The target is mini-ribonuclease 3 from Negativicutes.

Target sequence: MEKDLIKTLSPLVLAHVGDAYFSLYVRTRLLQVTHNITHLHDLSAKIVSAPAQAKTYHAIENFLTDDERDTFRRGRNAKSHAPRNATITEYHASTGFEALLGDLFLRKDFTRLDEICELAFKEALTWKI

Starting minibinder sequence: MSEEEKRELEEEIMDAAEDFKDAVAEAFREFKKNGRSSKEVKELAKRAEDLLDFIYERAKELL

Here is the predicted structure of the unmutated complex.
Amino acid sequence: MEKDLIKTLSPLVLAHVGDAYFSLYVRTRLLQVTHNITHLHDLSAKIVSAPAQAKTYHAIENFLTDDERDTFRRGRNAKSHAPRNATITEYHASTGFEALLGDLFLRKDFTRLDEICELAFKEALTWKI
Amino acid sequence: MSEEEKRELEEEIMDAAEDFKDAVAEAFREFKKNGRSSKEVKELAKRAEDLLDFIYERAKELL
């Protein structure tokens, strides 16, 4: 029962864990798509990019629970200063998505973590990046 | 695919796995500053290592 203690972690720390996990997840899954190292690097870079993560989150957010969307908002709001343009909105959204993944990992909800990662991976692939 | 290309793909996965392990370690240092017991930190670290071992074996099977 460590739910309150994980809430005391900075959302940016959570996002750091989630960023690294999603990068690993995507690269491993791409082995089932291509064995060309250059193609794997190109696809992984696109899928893990802030614009792709933001678009992916918005495509799957209705599948998430209220608590999961709250965790996303904690990460999105961790940088309290929004820039004047929409591309910074994508950076904040990607941080929110990554914070959600990091939170799930540290809570040991590995089944849900992998479900969300797989949904995001498949969504990003439909864009024929 | 050459054996050298296969090794490069394996290294790509293992490098990402090491980055993840490092990220978890940094989260645990922040966790310890908030009074968390060493047993709790060790448990989460062990889970990360078990997951990485599983991913490594799966990657070898795919290559």

All structures and effects on binding described here are computed predictions, not laboratory measurements.

The first trial is L51M, in the binder's second helix, where Leu51 rests against the target's Phe105. The predicted outcome for binding is essentially no change, so the starting sequence remains the working design. Methionine reaches the target's Tyr21 and Phe110 as well as Phe105, but touching more of this aromatic patch brings no evident benefit.

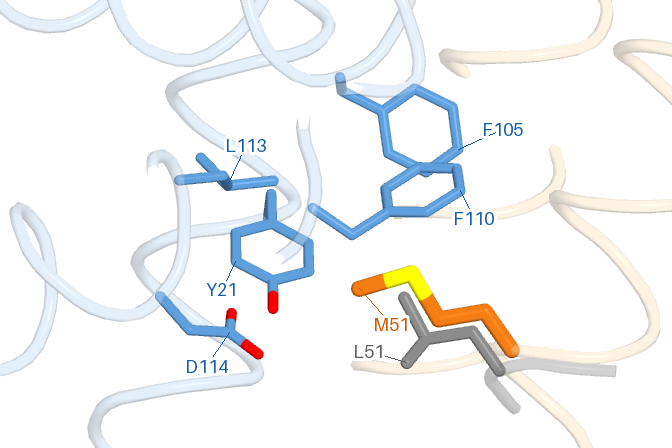
L51M, with the old side chain in gray, the new one in orange and target residues, including Tyr21, Phe105 and Phe110, in blue. These views use one predicted model apiece and draw its polar contacts as dashes; the text goes by what most predictions agree on, which may be fewer bonds.

A27Q replaces a first-helix alanine that grazes the target's Leu9, Val13 and Val17. This binder is predicted to be a far weaker hit than the working design and is dropped. Glutamine presses against the target's Val13, Val17 and Leu106, probably forcing a polar amide into a tight, greasy space.

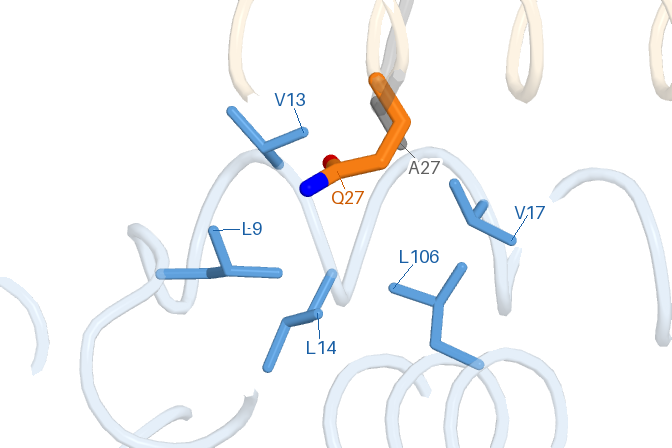
A27Q beside the target's Val13, Val17 and Leu106.

F31A+N34A trims two binder side chains: Phe31, which lies on the target's Leu5 and Leu9, and Asn34, which brushes its Thr8. Predicted affinity stays about the same, and neither swap is kept. Ala31 only skims the target's Leu9 and Ala34 has no steady partner, suggesting that the original pair contributes little here.

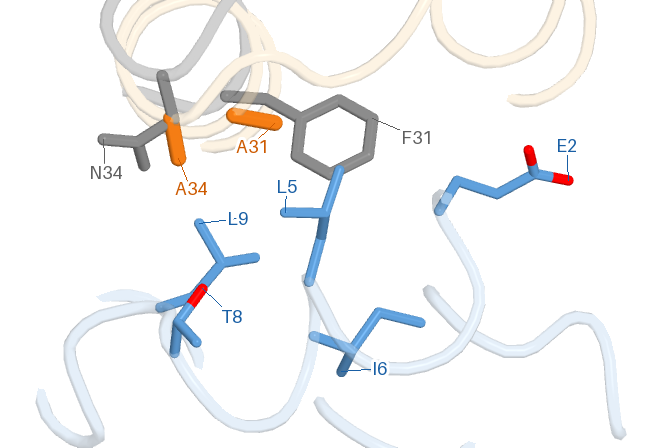
F31A+N34A near the target's Leu5, Thr8 and Leu9.

L51A shortens the binder leucine that meets the target's Phe105. The modelled bond with the target is about as strong as in the working design, which stays as it is. Alanine makes no lasting contact. With both methionine and alanine tolerated, position 51 seems to carry little of the load.

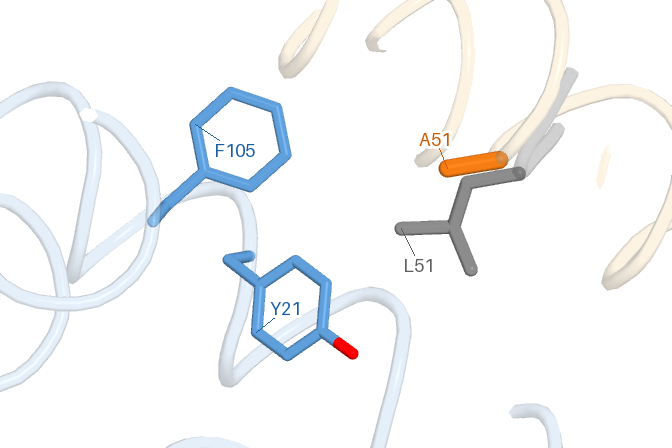
L51A beside the target's Tyr21 and Phe105.

Next comes E12I+L52F. The binder's Glu12 forms a salt bridge with the target's Arg27, hydrogen-bonds to its His41 and lies against its Ile37 and Leu40, while binder Leu52 has no steady contact. The predicted outcome is a decline in binding, and the pair is discarded. Isoleucine still meets the target's Arg27, Leu40 and His41 but makes neither polar bond, and Phe52 finds no partner. Losing the carboxylate is the likely cost, though the swaps are not tested separately.

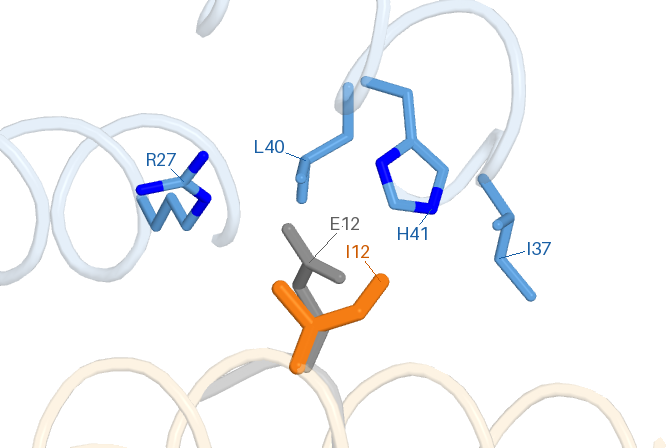
E12I among the target's Arg27, Ile37, Leu40 and His41.

E26V+R47A changes the binder's Glu26, which touches and hydrogen-bonds to the target's His16, and Arg47, which grazes the target's Phe110. This binder is a stronger predicted hit and becomes the working design. Val26 stays against His16 without the hydrogen bond, Ala47 settles on the target's Lys108 and Phe110, and binder Ala27 now meets the target's Leu106. Removing a long, positive side chain near Lys108 may allow a closer fit, but either swap could be responsible.

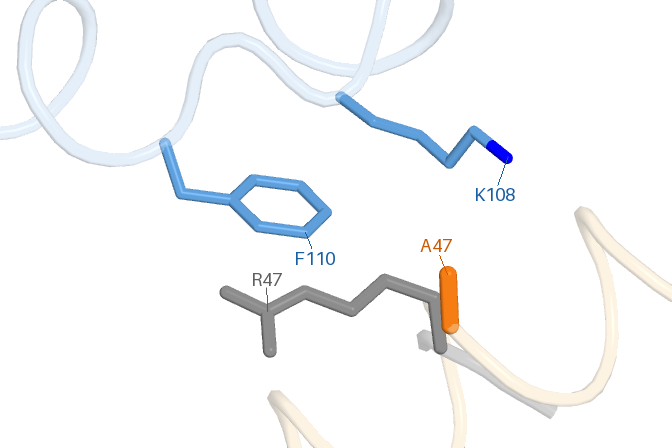
R47A beside the target's Lys108 and Phe110.

L63Q alters the binder's C-terminal residue, which leans on the target's Leu31. Predicted affinity drops sharply, so the leucine stays. The variant cannot be placed on the target with confidence, leaving no new contacts to interpret. A plausible reading is that this end of the binder needs a hydrophobic anchor that glutamine cannot supply.

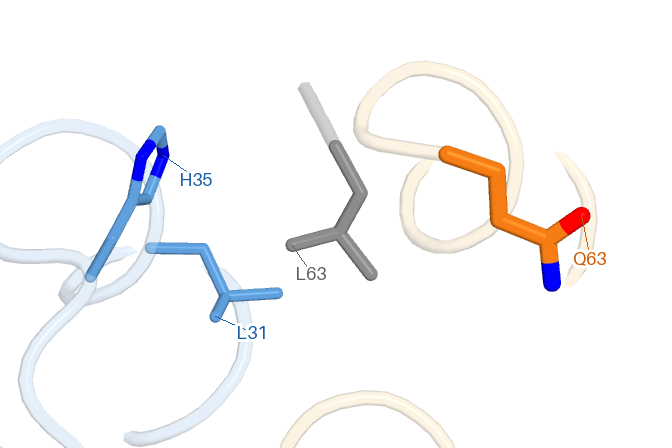
L63Q near the target's Leu31 and His35.

L62F+L63Q repeats that swap and also enlarges binder Leu62, which contacts the target's Leu31 and Gln32 and makes a backbone hydrogen bond to its His35. The computed bond with the target is far weaker than in the working design, and both swaps are dropped. Again no reliable arrangement emerges. L63Q alone does similar harm, so all we learn about phenylalanine is that it offers no rescue.

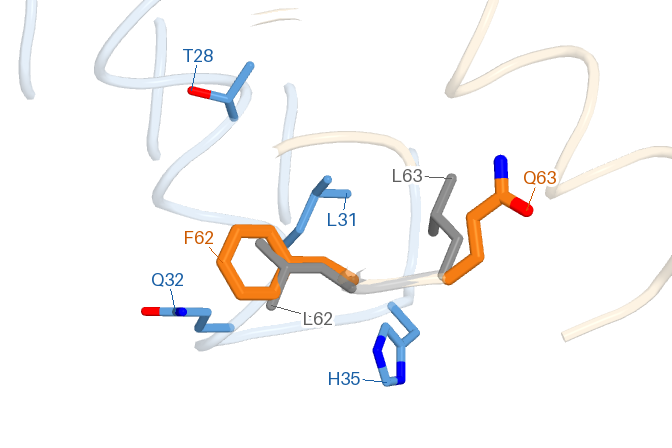
L62F+L63Q by the target's Leu31, Gln32 and His35.

L62A shrinks that same leucine beside the target's Leu31 and Gln32. The predicted outcome is an improvement in binding, and the swap joins the working design. Alanine gives up Gln32 but keeps Leu31 and the backbone bond to His35. One helical turn away, binder Arg58 gains a contact with the target's Thr28 and a salt bridge to its Asp114. The smaller residue may let this helix settle closer, outweighing contacts lost with the target's Ile6 and Leu106.

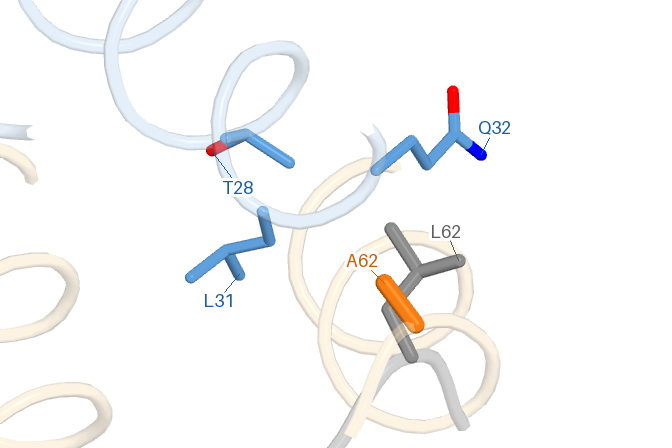
L62A beside the target's Thr28, Leu31 and Gln32.

F20N+L63Y replaces binder Phe20, nestled among the target's Ala20, Tyr21, Leu24 and Phe105, and binder Leu63, now against the target's Leu31 and His35. The result is a far weaker predicted hit than the working design and is set aside. Its position on the target is uncertain. A small polar residue probably suits the central hydrophobic patch poorly, but position 63 has already proved sensitive and may share the blame.

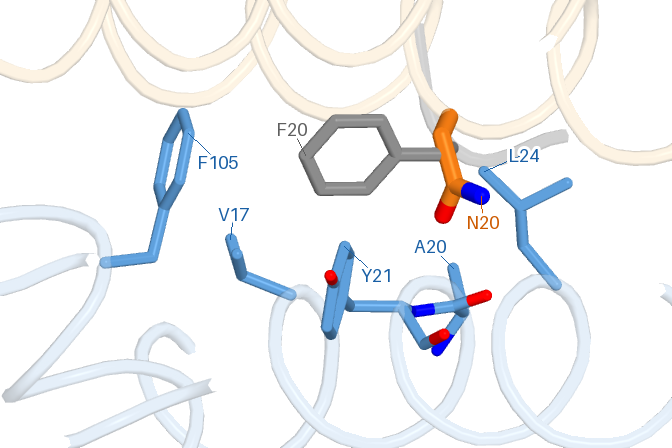
F20N, laid onto the earlier design's pose, among the target's Ala20, Tyr21, Leu24 and Phe105.

In F31L+A48G, the outgoing binder residues are Phe31, which at this stage rests on the target's Leu9, and Ala48, which touches its Phe105. Predicted affinity goes up, and both swaps enter the working design. The new leucine fits against the target's Leu5, Ile6 and Leu9, while glycine only skims its Phe105 and Phe110. Binder Asn34 gains a hydrogen bond to the target's Thr8, and binder Glu12 and Ala27 pack against its His41 and Leu106, respectively. Leucine may fit this aliphatic cluster better than a flat ring does, or glycine may make room for the helices to settle.

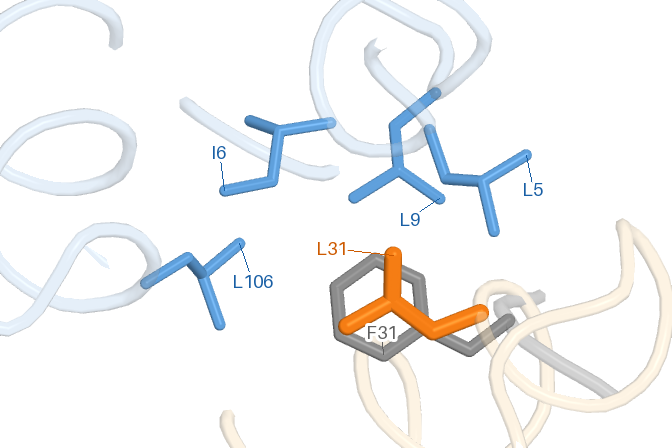
F31L beside the target's Leu5, Ile6 and Leu9.

L31A+A45G cuts back the binder leucine on that cluster, along with Ala45, which has no steady target contact. The modelled bond with the target is weaker than in the working design, so neither is kept. Ala31 just brushes the target's Leu5 and Leu9, and the hydrogen bond to its Thr8 disappears, although binder Glu30 picks up contacts nearby. Alanine seemed no worse than phenylalanine earlier, so the loss may reflect leucine's particular fit. Glycine could also loosen the second helix.

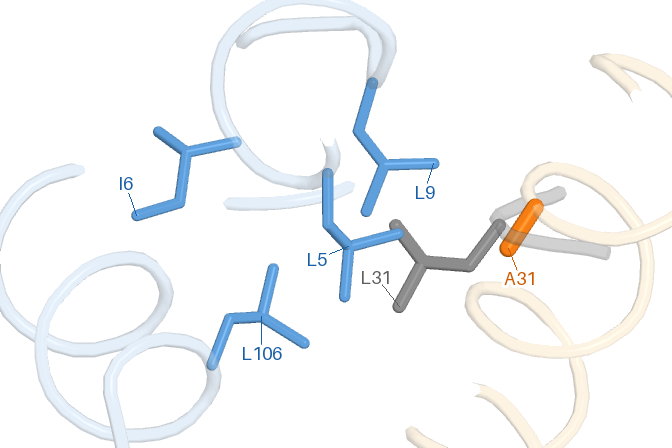
L31A near the target's Leu5, Ile6 and Leu9.

E5Q+E12F changes two binder glutamates: Glu5, with no regular partner, and Glu12, which bonds to the target's Arg27 and His41. The expected outcome for binding is a decline, and the working design stands. Gln5 hydrogen-bonds to the backbone of the target's His35. Phe12 touches the same residues as glutamate and makes a backbone hydrogen bond with Arg27, but the salt bridge and the bond to His41 are gone. Packing alone apparently does not replace them.

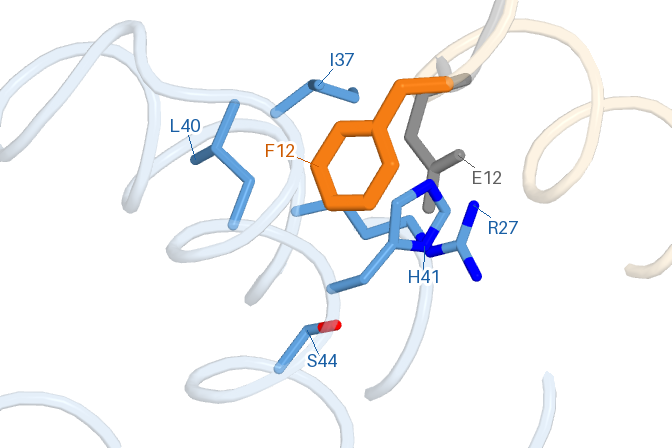
E12F among the target's Arg27, Ile37, Leu40 and His41.

E12F+L31A alters both the binder's link to the target's Arg27 and His41 and its contact with the target's Leu5, Ile6 and Leu9. Predicted affinity falls steeply, and the pair is rejected. Phe12 again packs without a salt bridge, while Ala31 hardly reaches the target's Leu9. Weakening two widely separated holds along the first helix probably compounds the damage.

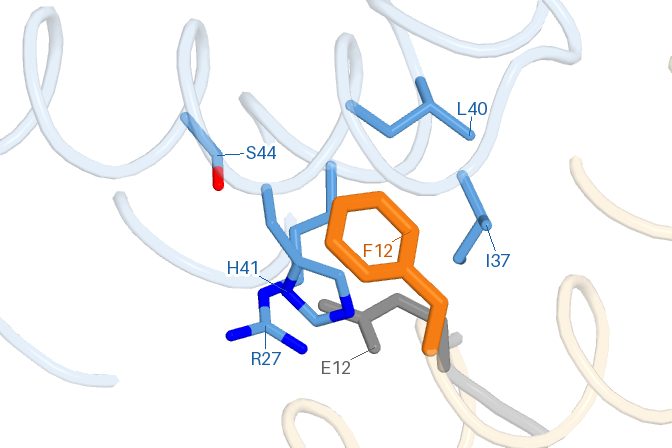
E12F with the target's Arg27, His41 and Ser44.

R36W+E40Q replaces Arg36, a binder loop residue that grazes the target's Leu5 and Ile6, and binder Glu40, which sits near the target's similarly charged Glu2. The predicted bond with the target is about as strong as before, and the swaps are not carried forward. Tryptophan lies against Leu5 and Ile6, and glutamine removes the like-charge pairing. However, binder Leu31 loses its contact with the target's Leu5, so one contact may simply be traded for another.

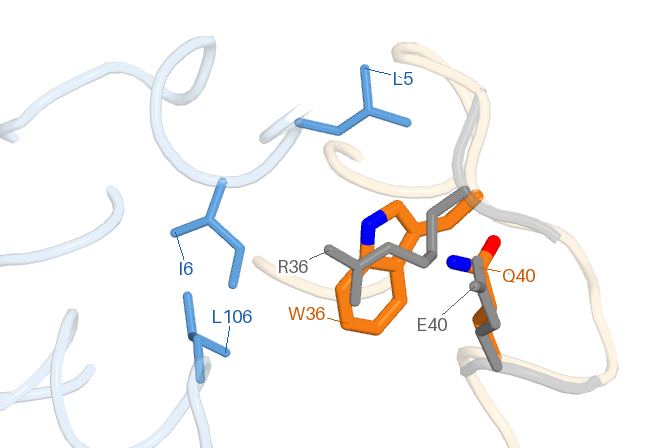
R36W+E40Q near the target's Leu5, Ile6 and Leu106.

E12F+E40Q removes two binder charges, the one paired with the target's Arg27 and the one near its Glu2. The predicted outcome is a large decline in binding, leaving the working design unchanged. Phe12 extends to the target's Ser44 and Gln40 brushes its Leu5. As in the other E12F variants, binder Met1 and Leu9 lose hold of the target's His35 and Ile37, respectively. The recurring losses point to position 12, though the contacts do not clearly explain why this pair fares worse than E5Q+E12F.

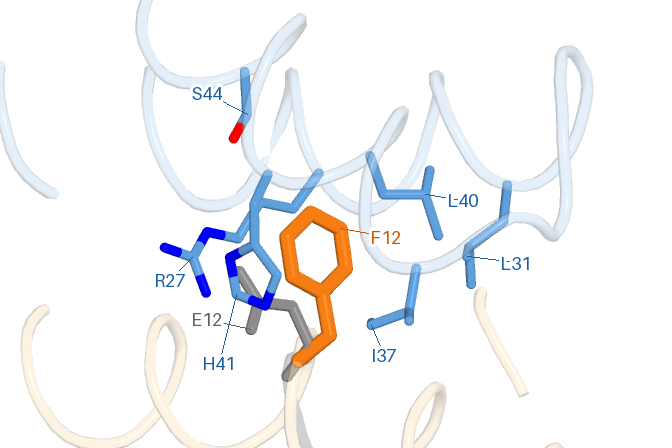
E12F beside the target's Arg27, Ile37, His41 and Ser44.

A17I+I55S involves both binder helices. Ala17 touches the target's Leu24, and Ile55 touches its Leu24 and Thr28. This binder is predicted to be a much weaker hit than the working design and goes no further. Ile17 still meets Leu24, but Ser55 scarcely reaches either partner, and binder Phe20 also loses Leu24. Serine probably leaves a gap in the hydrophobic packing, while added bulk at 17 may displace its neighbors.

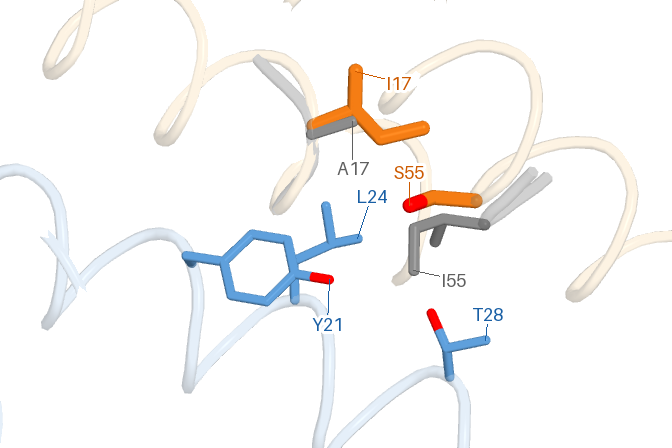
A17I+I55S around the target's Tyr21, Leu24 and Thr28.

L9F+L52E changes binder Leu9, tucked against the target's Leu31, His35 and Ile37, and binder Leu52, which skims its Leu24. Predicted affinity goes down sharply, so both leucines stay. The binder shifts on the target: Phe9 reaches the target's Arg27, Leu40 and His41, and binder Glu12 loses its salt bridge. The larger ring seems to intrude on the glutamate's site. Glu52 has no stable target contact, though its charge could disturb the binder's own packing.

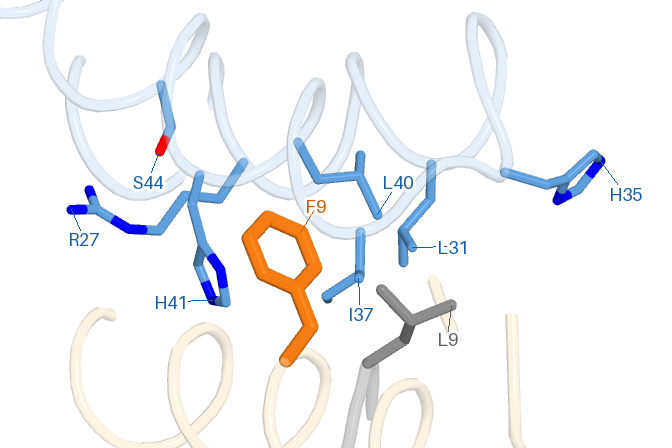
L9F among the target's Arg27, Leu31, Ile37 and His41.

E30F+N34A replaces binder Glu30, in faint contact with the target's Leu9, and binder Asn34, hydrogen-bonded to its Thr8. Predicted affinity stays roughly level, and the working design is retained. Phe30 rests on the target's Val13, while Ala34 only brushes its Leu5 and Thr8. New packing may offset the lost hydrogen bond and a few contacts lost elsewhere, or neither position may matter much.

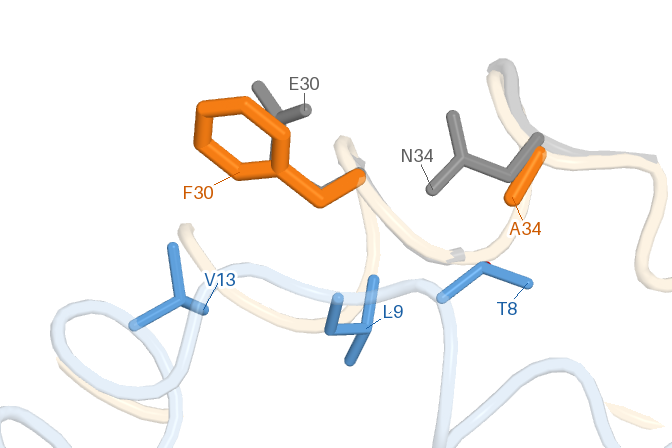
E30F+N34A near the target's Thr8, Leu9 and Val13.

The best design overall carries E26V+F31L+R47A+A48G+L62A. It is predicted to bind far better than the starting design, with a confidently modelled interface.

Final sequence: MSEEEKRELEEEIMDAAEDFKDAVAVAFRELKKNGRSSKEVKELAKAGEDLLDFIYERAKEAL

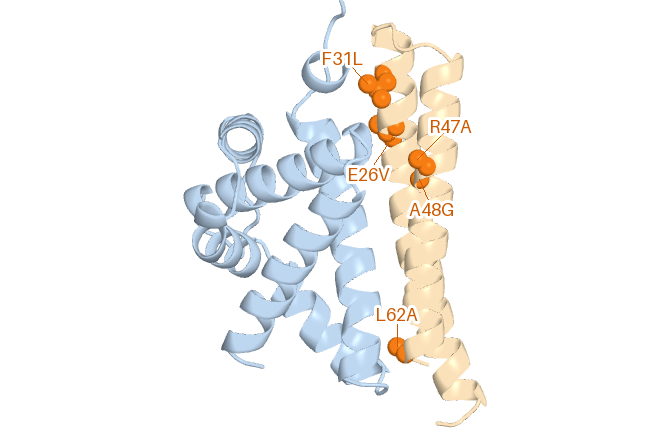
The whole final complex, with the target in pale blue, the binder in pale orange and side chains that differ from the start as orange spheres.

The predictions favor a binder that lays a hydrophobic stripe along this target and secures it with well-placed charges. At the center, they favor an aromatic Phe20 and an aliphatic Ile55 on the binder, covering the target's Leu24 and its neighbors. Binder position 12 appears to need glutamate for the target's Arg27 and His41, with leucine beside it at 9. Leucine at binder position 31 suits the target's Leu5, Ile6 and Leu9. All these preferences are inferred from paired swaps.

Single swaps give the clearest advice. The predictions favor alanine over glutamine at binder position 27, leucine over glutamine at 63, and alanine over leucine at 62, where the smaller residue comes with a salt bridge from binder Arg58 to the target's Asp114. Position 51 is forgiving. What to avoid is polar side chains on the hydrophobic stripe, a hydrophobic replacement for Glu12, and bulk that crowds its site. Every predicted gain comes from a variant with smaller side chains, which suggests that this target rewards a close fit more than added bulk.